# Nanobody mutations against a bacterial antibiotic biosynthesis monooxygenase

Target monooxygenase: MTVRVVAHLRAQEGKGAVLGEALKGLIEPTRAEPGNISYELLASLDDDRDFTFVEEYQDSEALDAHMQTPHVAAAMAAMPELVDGGLDLRTYRQVG

Starting nanobody, numbered sequentially rather than by an antibody scheme: EVQLVESGGGLVQAGGSLRLSCAASGSISSILFMGWYRQAPGKQRVVVASINSGDGTIYSNSVKGRFTISRDNAKNTVYLQMNSLKPEDTAVYYCWLIDSDFRFYWGQGTQVTVSS

Backbone model:
Amino acid sequence: MTVRVVAHLRAQEGKGAVLGEALKGLIEPTRAEPGNISYELLASLDDDRDFTFVEEYQDSEALDAHMQTPHVAAAMAAMPELVDGGLDLRTYRQVG
Amino acid sequence: EVQLVESGGGLVQAGGSLRLSCAASGSISSILFMGWYRQAPGKQRVVVASINSGDGTIYSNSVKGRFTISRDNAKNTVYLQMNSLKPEDTAVYYCWLIDSDFRFYWGQGTQVTVSS
């Protein structure tokens, strides 16, 4: 059964544009992962610091592999200086 | 509350070695990523190295081959072995981590000074 992921991020004050560019850098490498089904970045219509990833992986092992990739590691190393507090990342199965 | 405490900094001659440690204490979830930044005088803080829960490592180009990051899960500790140190490595080194709830933490820093 596929795994769906929703990850919310909020940039630190004044860092919305920088965060947005850094997050866009994850898209192509993530979509190239064998276990990634989809990977989309959304920007809030109301808040230029507010971003959300909507993702889908073949299974939990594919999500684990994603978290171990060099592109995720590089992005996470940058996050403490760009993101306010942390990420809100939740996993789901589709029920509807 | 989670606290990160860096140690192992100090003064060392060029060509020498230091080993930094960073211990996480408090009520902490599993650790997904740990790493090191550094900030040289008058410069911006930059990434040095990181290690993930699967022991995958990333290094900046300026330290590859000289620095090695490692961790001890039993102690919630990350290490940075710094060999062949150069004056350009002089900086405050900050430990950081991301836990399994994706919360970010960082320490107060430890000074590394490399004399020529």
């Amino acid at each position: 059964m596929t795994v769906r992921v929703v990850a919310h991020l909020r940039a630190q004050e004044g860092k919305g544009a920088v965060l947005g560019e850094a997050l866009k850098g994850l898209i192509e490498p993530t979509r190239a992962e064998p276990g990634n089904i989809s990977y989309e970045l959304l920007a809030s219509l109301d808040d230029d610091r507010d971003f959300t990833f909507v993702e889908e992986y073949q299974d939990s092992e594919a999500l684990d592999a994603h978290m171990q990739t060099p592109h995720v590691a590089a992005a996470m190393a940058a996050m403490p200086e760009l993101v306010d507090g942390g990420l809100d990342l939740r996993t789901y199965r589709q029920v509807g | 509350e989670v606290q990160l405490v860096e140690s192992g900094g100090g003064l060392v001659q060029a060509g020498g070695s230091l080993r930094l440690s960073c211990a996480a204490s408090g009520s902490i979830s599993s650790i997904l990523f740990m790493g090191w930044y550094r900030q040289a005088p008058g410069k911006q803080r930059v990434v040095v190295a990181s290690i993930n829960s699967g022991d995958g490592t990333i290094y900046s180009n300026s330290v590859k081959g000289r620095f090695t990051i490692s961790r001890d899960n039993a102690k919630n500790t990350v290490y940075l072995q710094m060999n062949s140190l150069k004056p350009e490595d002089t900086a405050v080194y900050y430990c950081w981590l991301i836990d399994s709830d994706f919360r970010f933490y960082w320490g107060q820093g430890t000074q590394v000074t490399v004399s020529s």

All structures and binding changes here are computed, and none has been confirmed by measurement.

## The surface around target P80

Binder W96, in CDR3, rests on target A77 and P80. What happens to binding if W96L is introduced?

Prediction: Binding increases greatly, and this variant becomes the template, the best design so far and the basis for further mutations. L96 keeps only P80, while binder F33 shifts from target A73 to A77. The smaller side chain may let the surfaces settle together.

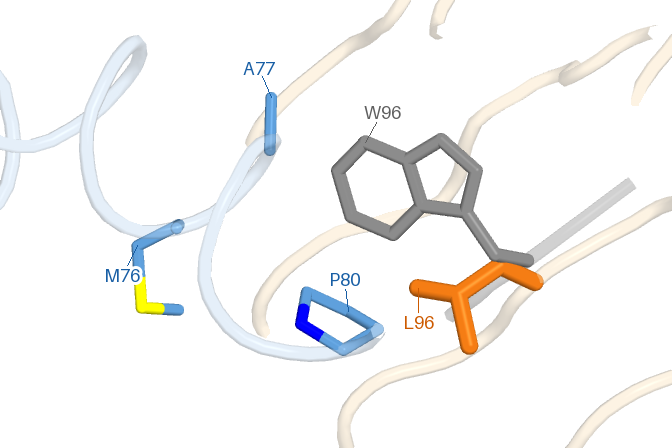
W96L beside target M76, A77 and P80, with the old side chain gray, the new one orange and the target blue. Here and below, any dashes link polar atoms that lie close in one sampled model; some don't hold up in repeat predictions, and the text doesn't count them.

## CDR1 and CDR2 along the helices

Binder F33 lies against target M76 and A77, N52 hydrogen-bonds to Q68, and G56 makes no lasting contact. How should the F33Y/N52T/G56L variant rank against the template?

Prediction: Above it, so all three mutations carry forward. Y33 keeps the same partners, T52 holds the bond and adds target A73, and L56 reaches P70 and A73. Extra nonpolar coverage is a plausible cause, though no single mutation can be credited.

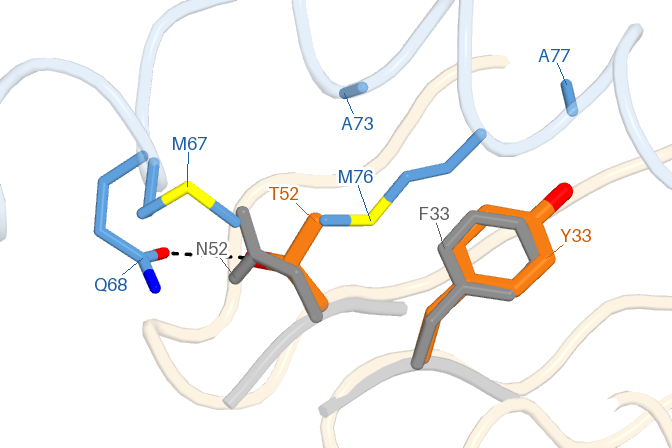
F33Y and N52T with target M67, Q68, A73, M76 and A77.

## The helices and the target's 85–87 loop

Binder L32 touches target M76, and I58 touches A73 and A74. Binder F104 nestles among M79, P80, V83, G85, G86 and L87, with a backbone hydrogen bond to G85. Is L32W/I58M/F104L cause for concern?

Prediction: Yes, binding worsens sharply. W32 adds target M67 and V72 and M58 keeps its partners, but L104 retains only P80. The backbone bonds to target G85 and L87 vanish, as does binder I98's contact with M76. Losing the ring at 104 is the likeliest cause.

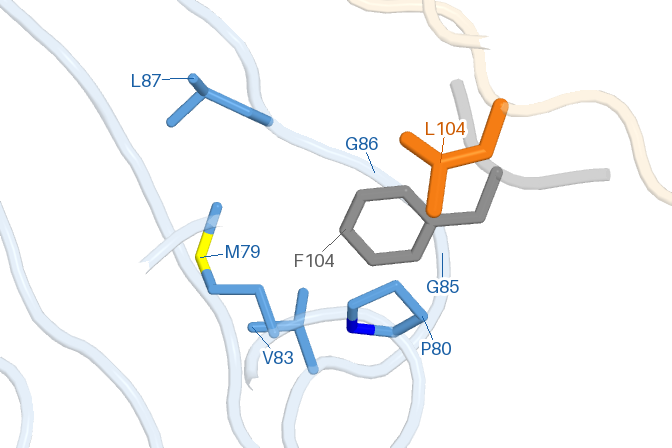
F104L with target M79, P80, V83 and G85 to L87.

Binder L32 meets target M76, R103 grazes G85, and F102 covers M67, L87 and L89 while bonding to the L87 backbone. Is the interaction likely to be reinforced by L32F/F102R/R103I?

Prediction: No, it is strongly undermined. F32 gains target M67, and I103 only brushes G85 and G86. R102 keeps the backbone bond but loses M67. A charge probably suits this greasy patch poorly, although the other mutations may contribute.

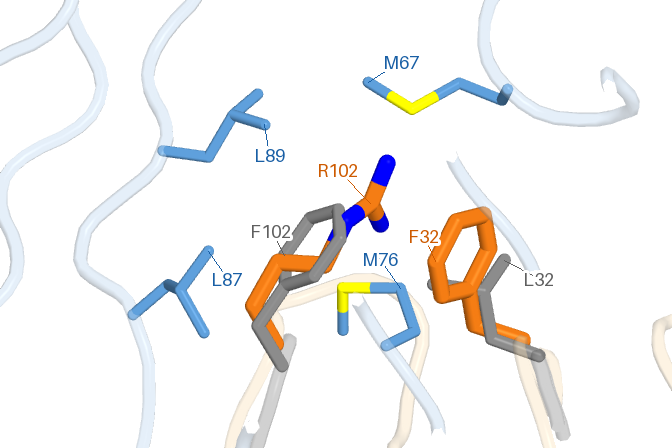
F102R and L32F with target M67, M76, L87 and L89.

Binder Y33 sits on target M76 and A77, while T52 touches A73 and hydrogen-bonds to Q68. How does affinity change with Y33R/T52L?

Prediction: Affinity falls steeply. R33 gains a bond to the target's A73 backbone, but binder positions 52, 53 and 54 all lose their bonds to Q68, and L32 leaves M76. Leucine lacks threonine's hydroxyl and may displace CDR2, though its effect cannot be separated from arginine's.

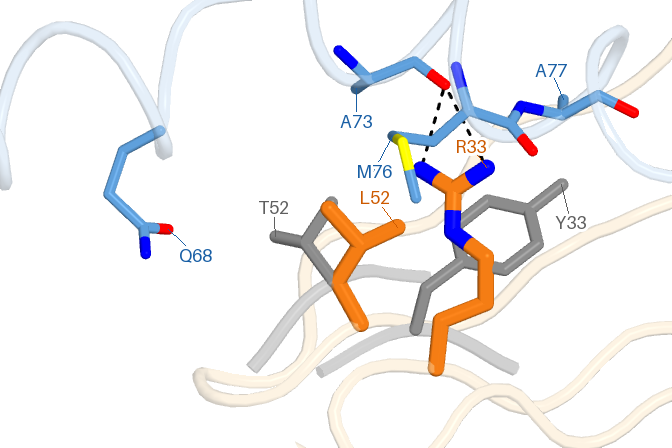
Y33R and T52L with target Q68, A73, M76 and A77.

Binder F104 occupies the pocket between target M79 and L87. What happens to binding with F104T alone?

Prediction: Binding decreases drastically, and the model cannot place the nanobody reliably. Threonine is presumably too small and polar to replace the ring.

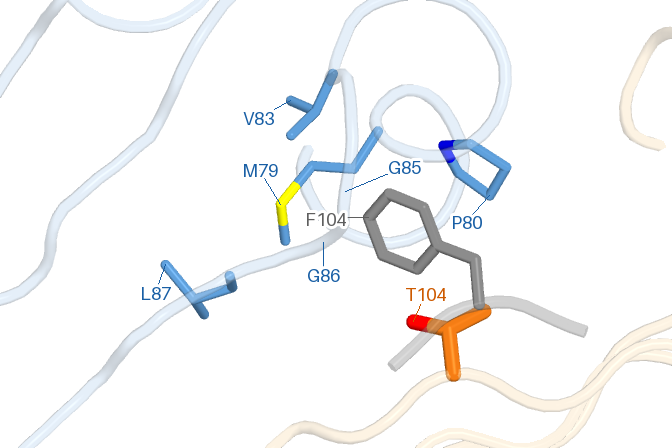
F104T with target M79, P80, V83 and G85 to L87.

Binder I98, in CDR3, leans on target M76. Where should I98D rank against the template?

Prediction: Far below it. D98 hardly reaches M76. The mutation probably costs both the hydrophobic contact and the penalty of placing a charge beside methionine.

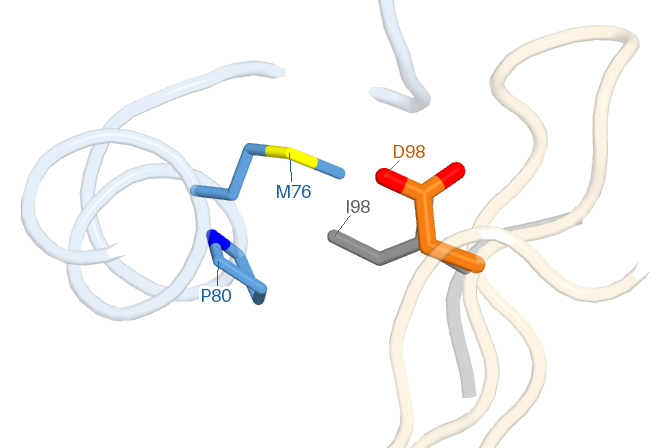
I98D near target M76 and P80.

Binder G54 bonds through its backbone to target Q68, L96 touches P80, and F104 fills its pocket. Should G54N/L96W/F104Q raise any worry about binding?

Prediction: Yes, binding becomes much weaker. N54 keeps its bond and W96 reaches target M76 and P80, but Q104 only skims P80 and G85. New bonds from binder Y33 and V47 to target M67 and E81 come with lost packing elsewhere. Both the emptied pocket and the reversal of W96L could be responsible.

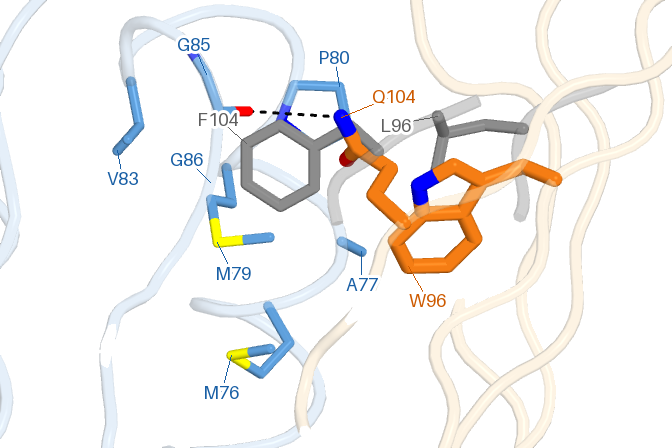
F104Q and L96W with target M76, A77, M79, P80, V83, G85 and G86.

Binder L56 covers target P70 and A73, and F104 lies against the 85–87 loop and the neighboring helix. Is L56F/F104E likely to reinforce the interaction?

Prediction: No, it is severely undermined, and no dependable binding pose emerges. A carboxylate in the nonpolar pocket is the natural suspect, so little can be concluded about L56F.

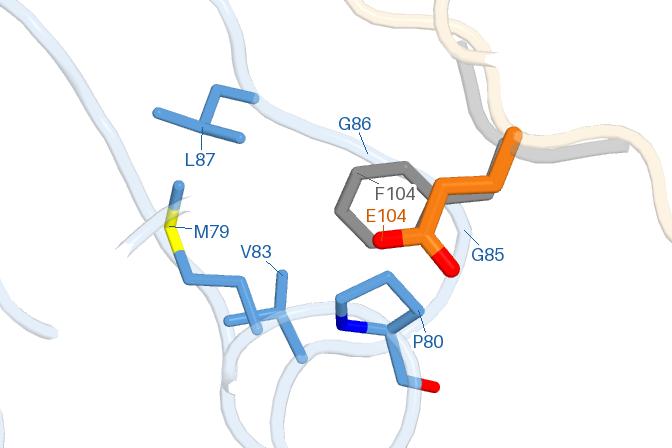
F104E, with the variant overlaid on the template's pose, beside target M79, P80, V83 and G85 to L87.

## Contacts around target A73, M76 and M79

Binder Y33 contacts target M76 and A77. What does Y33S do to affinity?

Prediction: Affinity holds about steady, and the template is kept. S33 scarcely touches M76, while binder L56 picks up target T69 and I58 picks up A77. The ring seems dispensable, perhaps because these neighbors compensate.

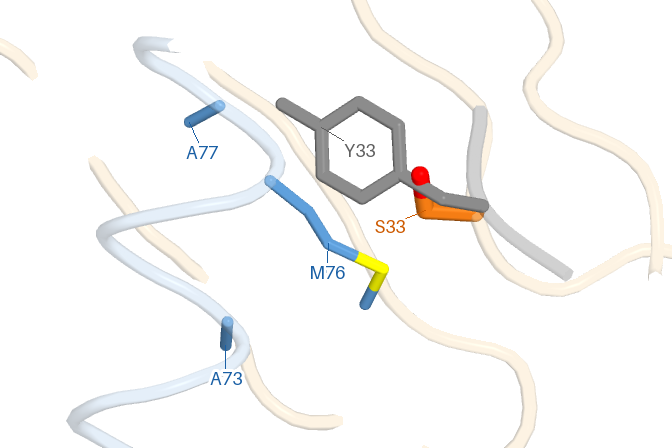
Y33S with target A73, M76 and A77.

Binder Y33 meets target M76 and A77, F102 meets M67, L87 and L89, and F104 sits in the pocket by M79. What happens to binding with Y33R/F102Y/F104I?

Prediction: Binding decreases greatly, with no trustworthy pose from which to read contacts. The pattern at 104 suggests that isoleucine cannot stand in for the ring, but the individual effects are unresolved.

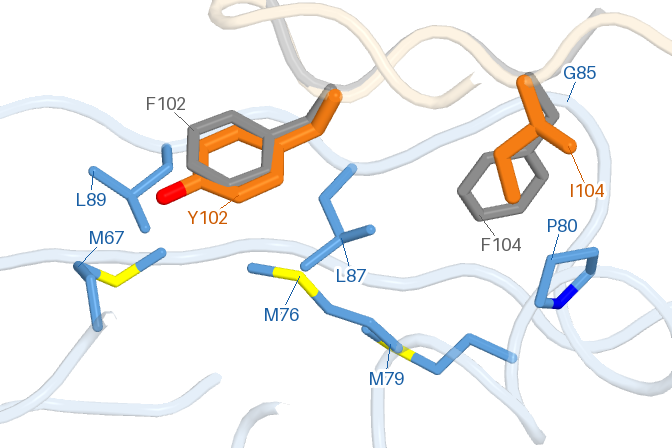
F102Y and F104I, with the variant overlaid on the template's pose, beside target M67, M76, M79, P80, G85, L87 and L89.

The template still has binder Y33 against target M76 and A77. How should Y33W rank?

Prediction: Below the template. W33 keeps both partners, and binder F102 gains M76 as L32 loses it. Since serine is tolerated here, the larger ring may crowd its neighbors while adding little.

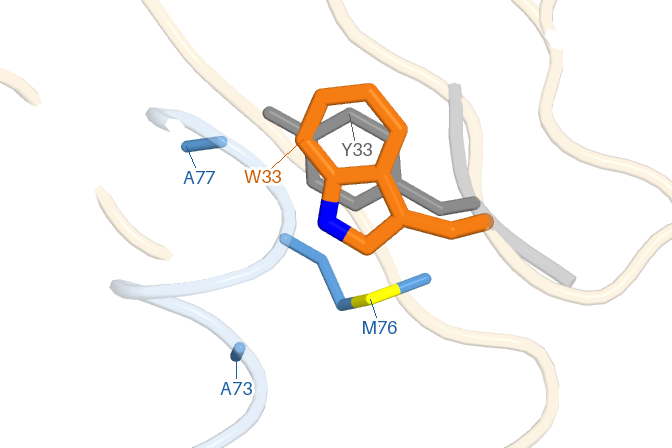
Y33W with target A73, M76 and A77.

Binder I58, in CDR2, rests on target A73 and A74. Is I58D a risk to binding?

Prediction: No, binding seems about unchanged, and the template stays. D58 makes no persistent target contact. Unlike position 98, this site may be peripheral enough for a charge to remain in water.

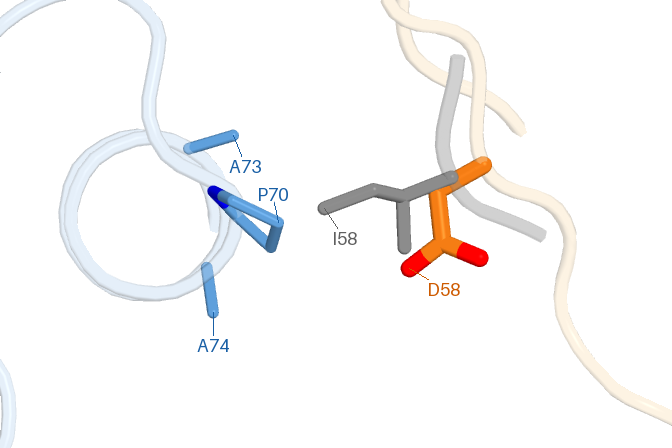
I58D near target P70, A73 and A74.

## CDR3 between target M76 and L87

Binder F104 spans the pocket from target M79 to L87 and bonds to the G85 backbone. Is F104Q, on its own, likely to reinforce the interaction?

Prediction: No, it is greatly undermined. Q104 only brushes M79, P80 and G86, and the G85 bond disappears. Binder F102 also loses its bond to target L87, and R45 its packing against E81. The ring apparently helps position the surrounding backbone as well as filling space.

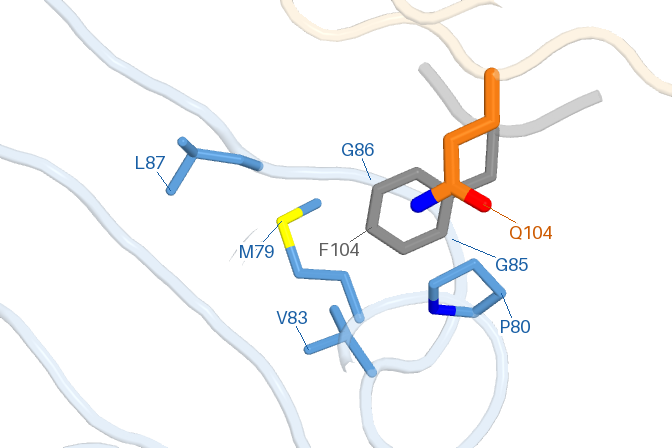
F104Q with target M79, P80, V83 and G85 to L87.

Binder I98 presses against target M76. How does affinity respond to I98V?

Prediction: Affinity falls, though less than with aspartate. V98 still touches M76, but binder L32 no longer does. Removing one carbon probably loosens the packing around this methionine.

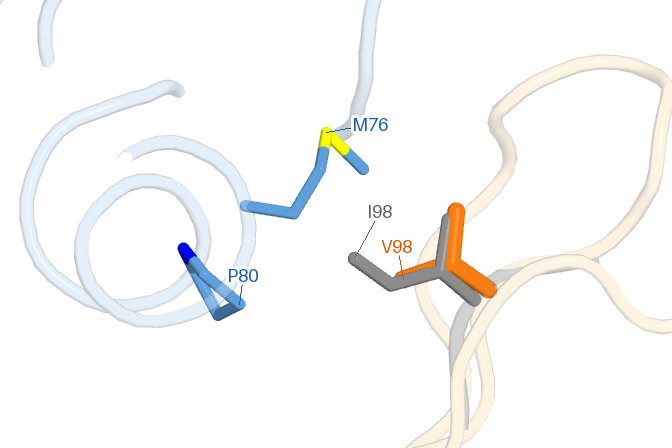
I98V near target M76 and P80.

Binder D99 has no stable target contact, and R103 just grazes target G85. What happens to binding with D99L/R103Q?

Prediction: Binding increases, and this variant becomes the template. Q103 hydrogen-bonds to the target's L87 backbone, L99 stays out of steady contact, and binder L32 loses M76. The new bond may explain the gain, but the contacts cannot show what D99L contributes.

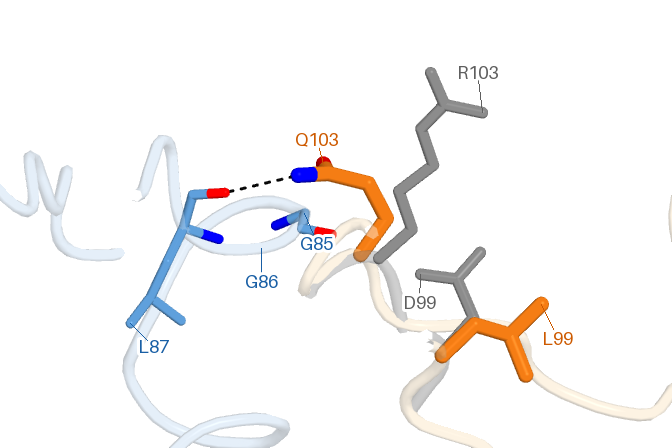
R103Q and D99L with target G85, G86 and L87.

## What the target favors

The best design overall carries F33Y, N52T, G56L, W96L, D99L and R103Q. It is predicted to bind far better than the starting nanobody, with a confidently modelled interface.

Its sequence: EVQLVESGGGLVQAGGSLRLSCAASGSISSILYMGWYRQAPGKQRVVVASITSGDLTIYSNSVKGRFTISRDNAKNTVYLQMNSLKPEDTAVYYCLLILSDFQFYWGQGTQVTVSS

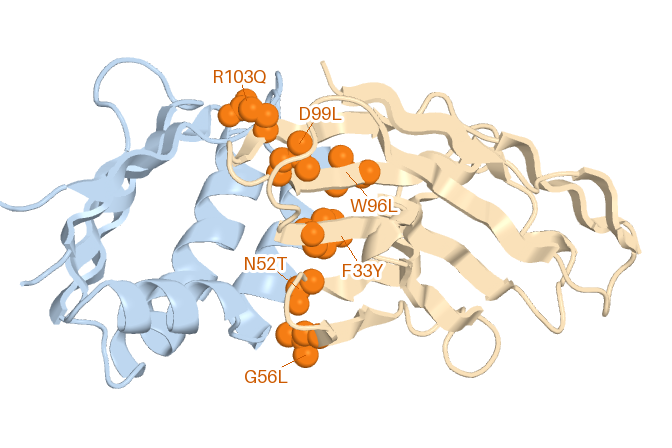
The final complex, with the target pale blue, the binder pale orange and the mutated side chains as orange spheres.

The predictions favor a hydrophobic CDR3 held against the target's 85–87 loop by backbone hydrogen bonds. Binder F104 is the clearest requirement: every variant replacing it fares far worse, including two single mutations. Isoleucine suits binder position 98 beside target M76, and leucine is preferred to tryptophan at 96 beside P80. Binder F102 is worth keeping over target M67, L87 and L89, and Q103 adds a bond to L87, though neither position is varied alone.

In CDR2, the favored design has small residues at 52–54, with S53 and G54 bonding to target Q68, and L56 covering P70 and A73. Framework Y37, R45 and W106 contact the target around P80 and E81, including a salt bridge from R45 to E81, but remain untested. Binder position 33 tolerates serine, and 58 tolerates aspartate.

The predictions argue against replacing the binder's ring at 104, shortening or charging 98, and placing tryptophan at 33 or 96. More tentatively, they disfavor arginine at 102 and changes that break the bonds to target Q68.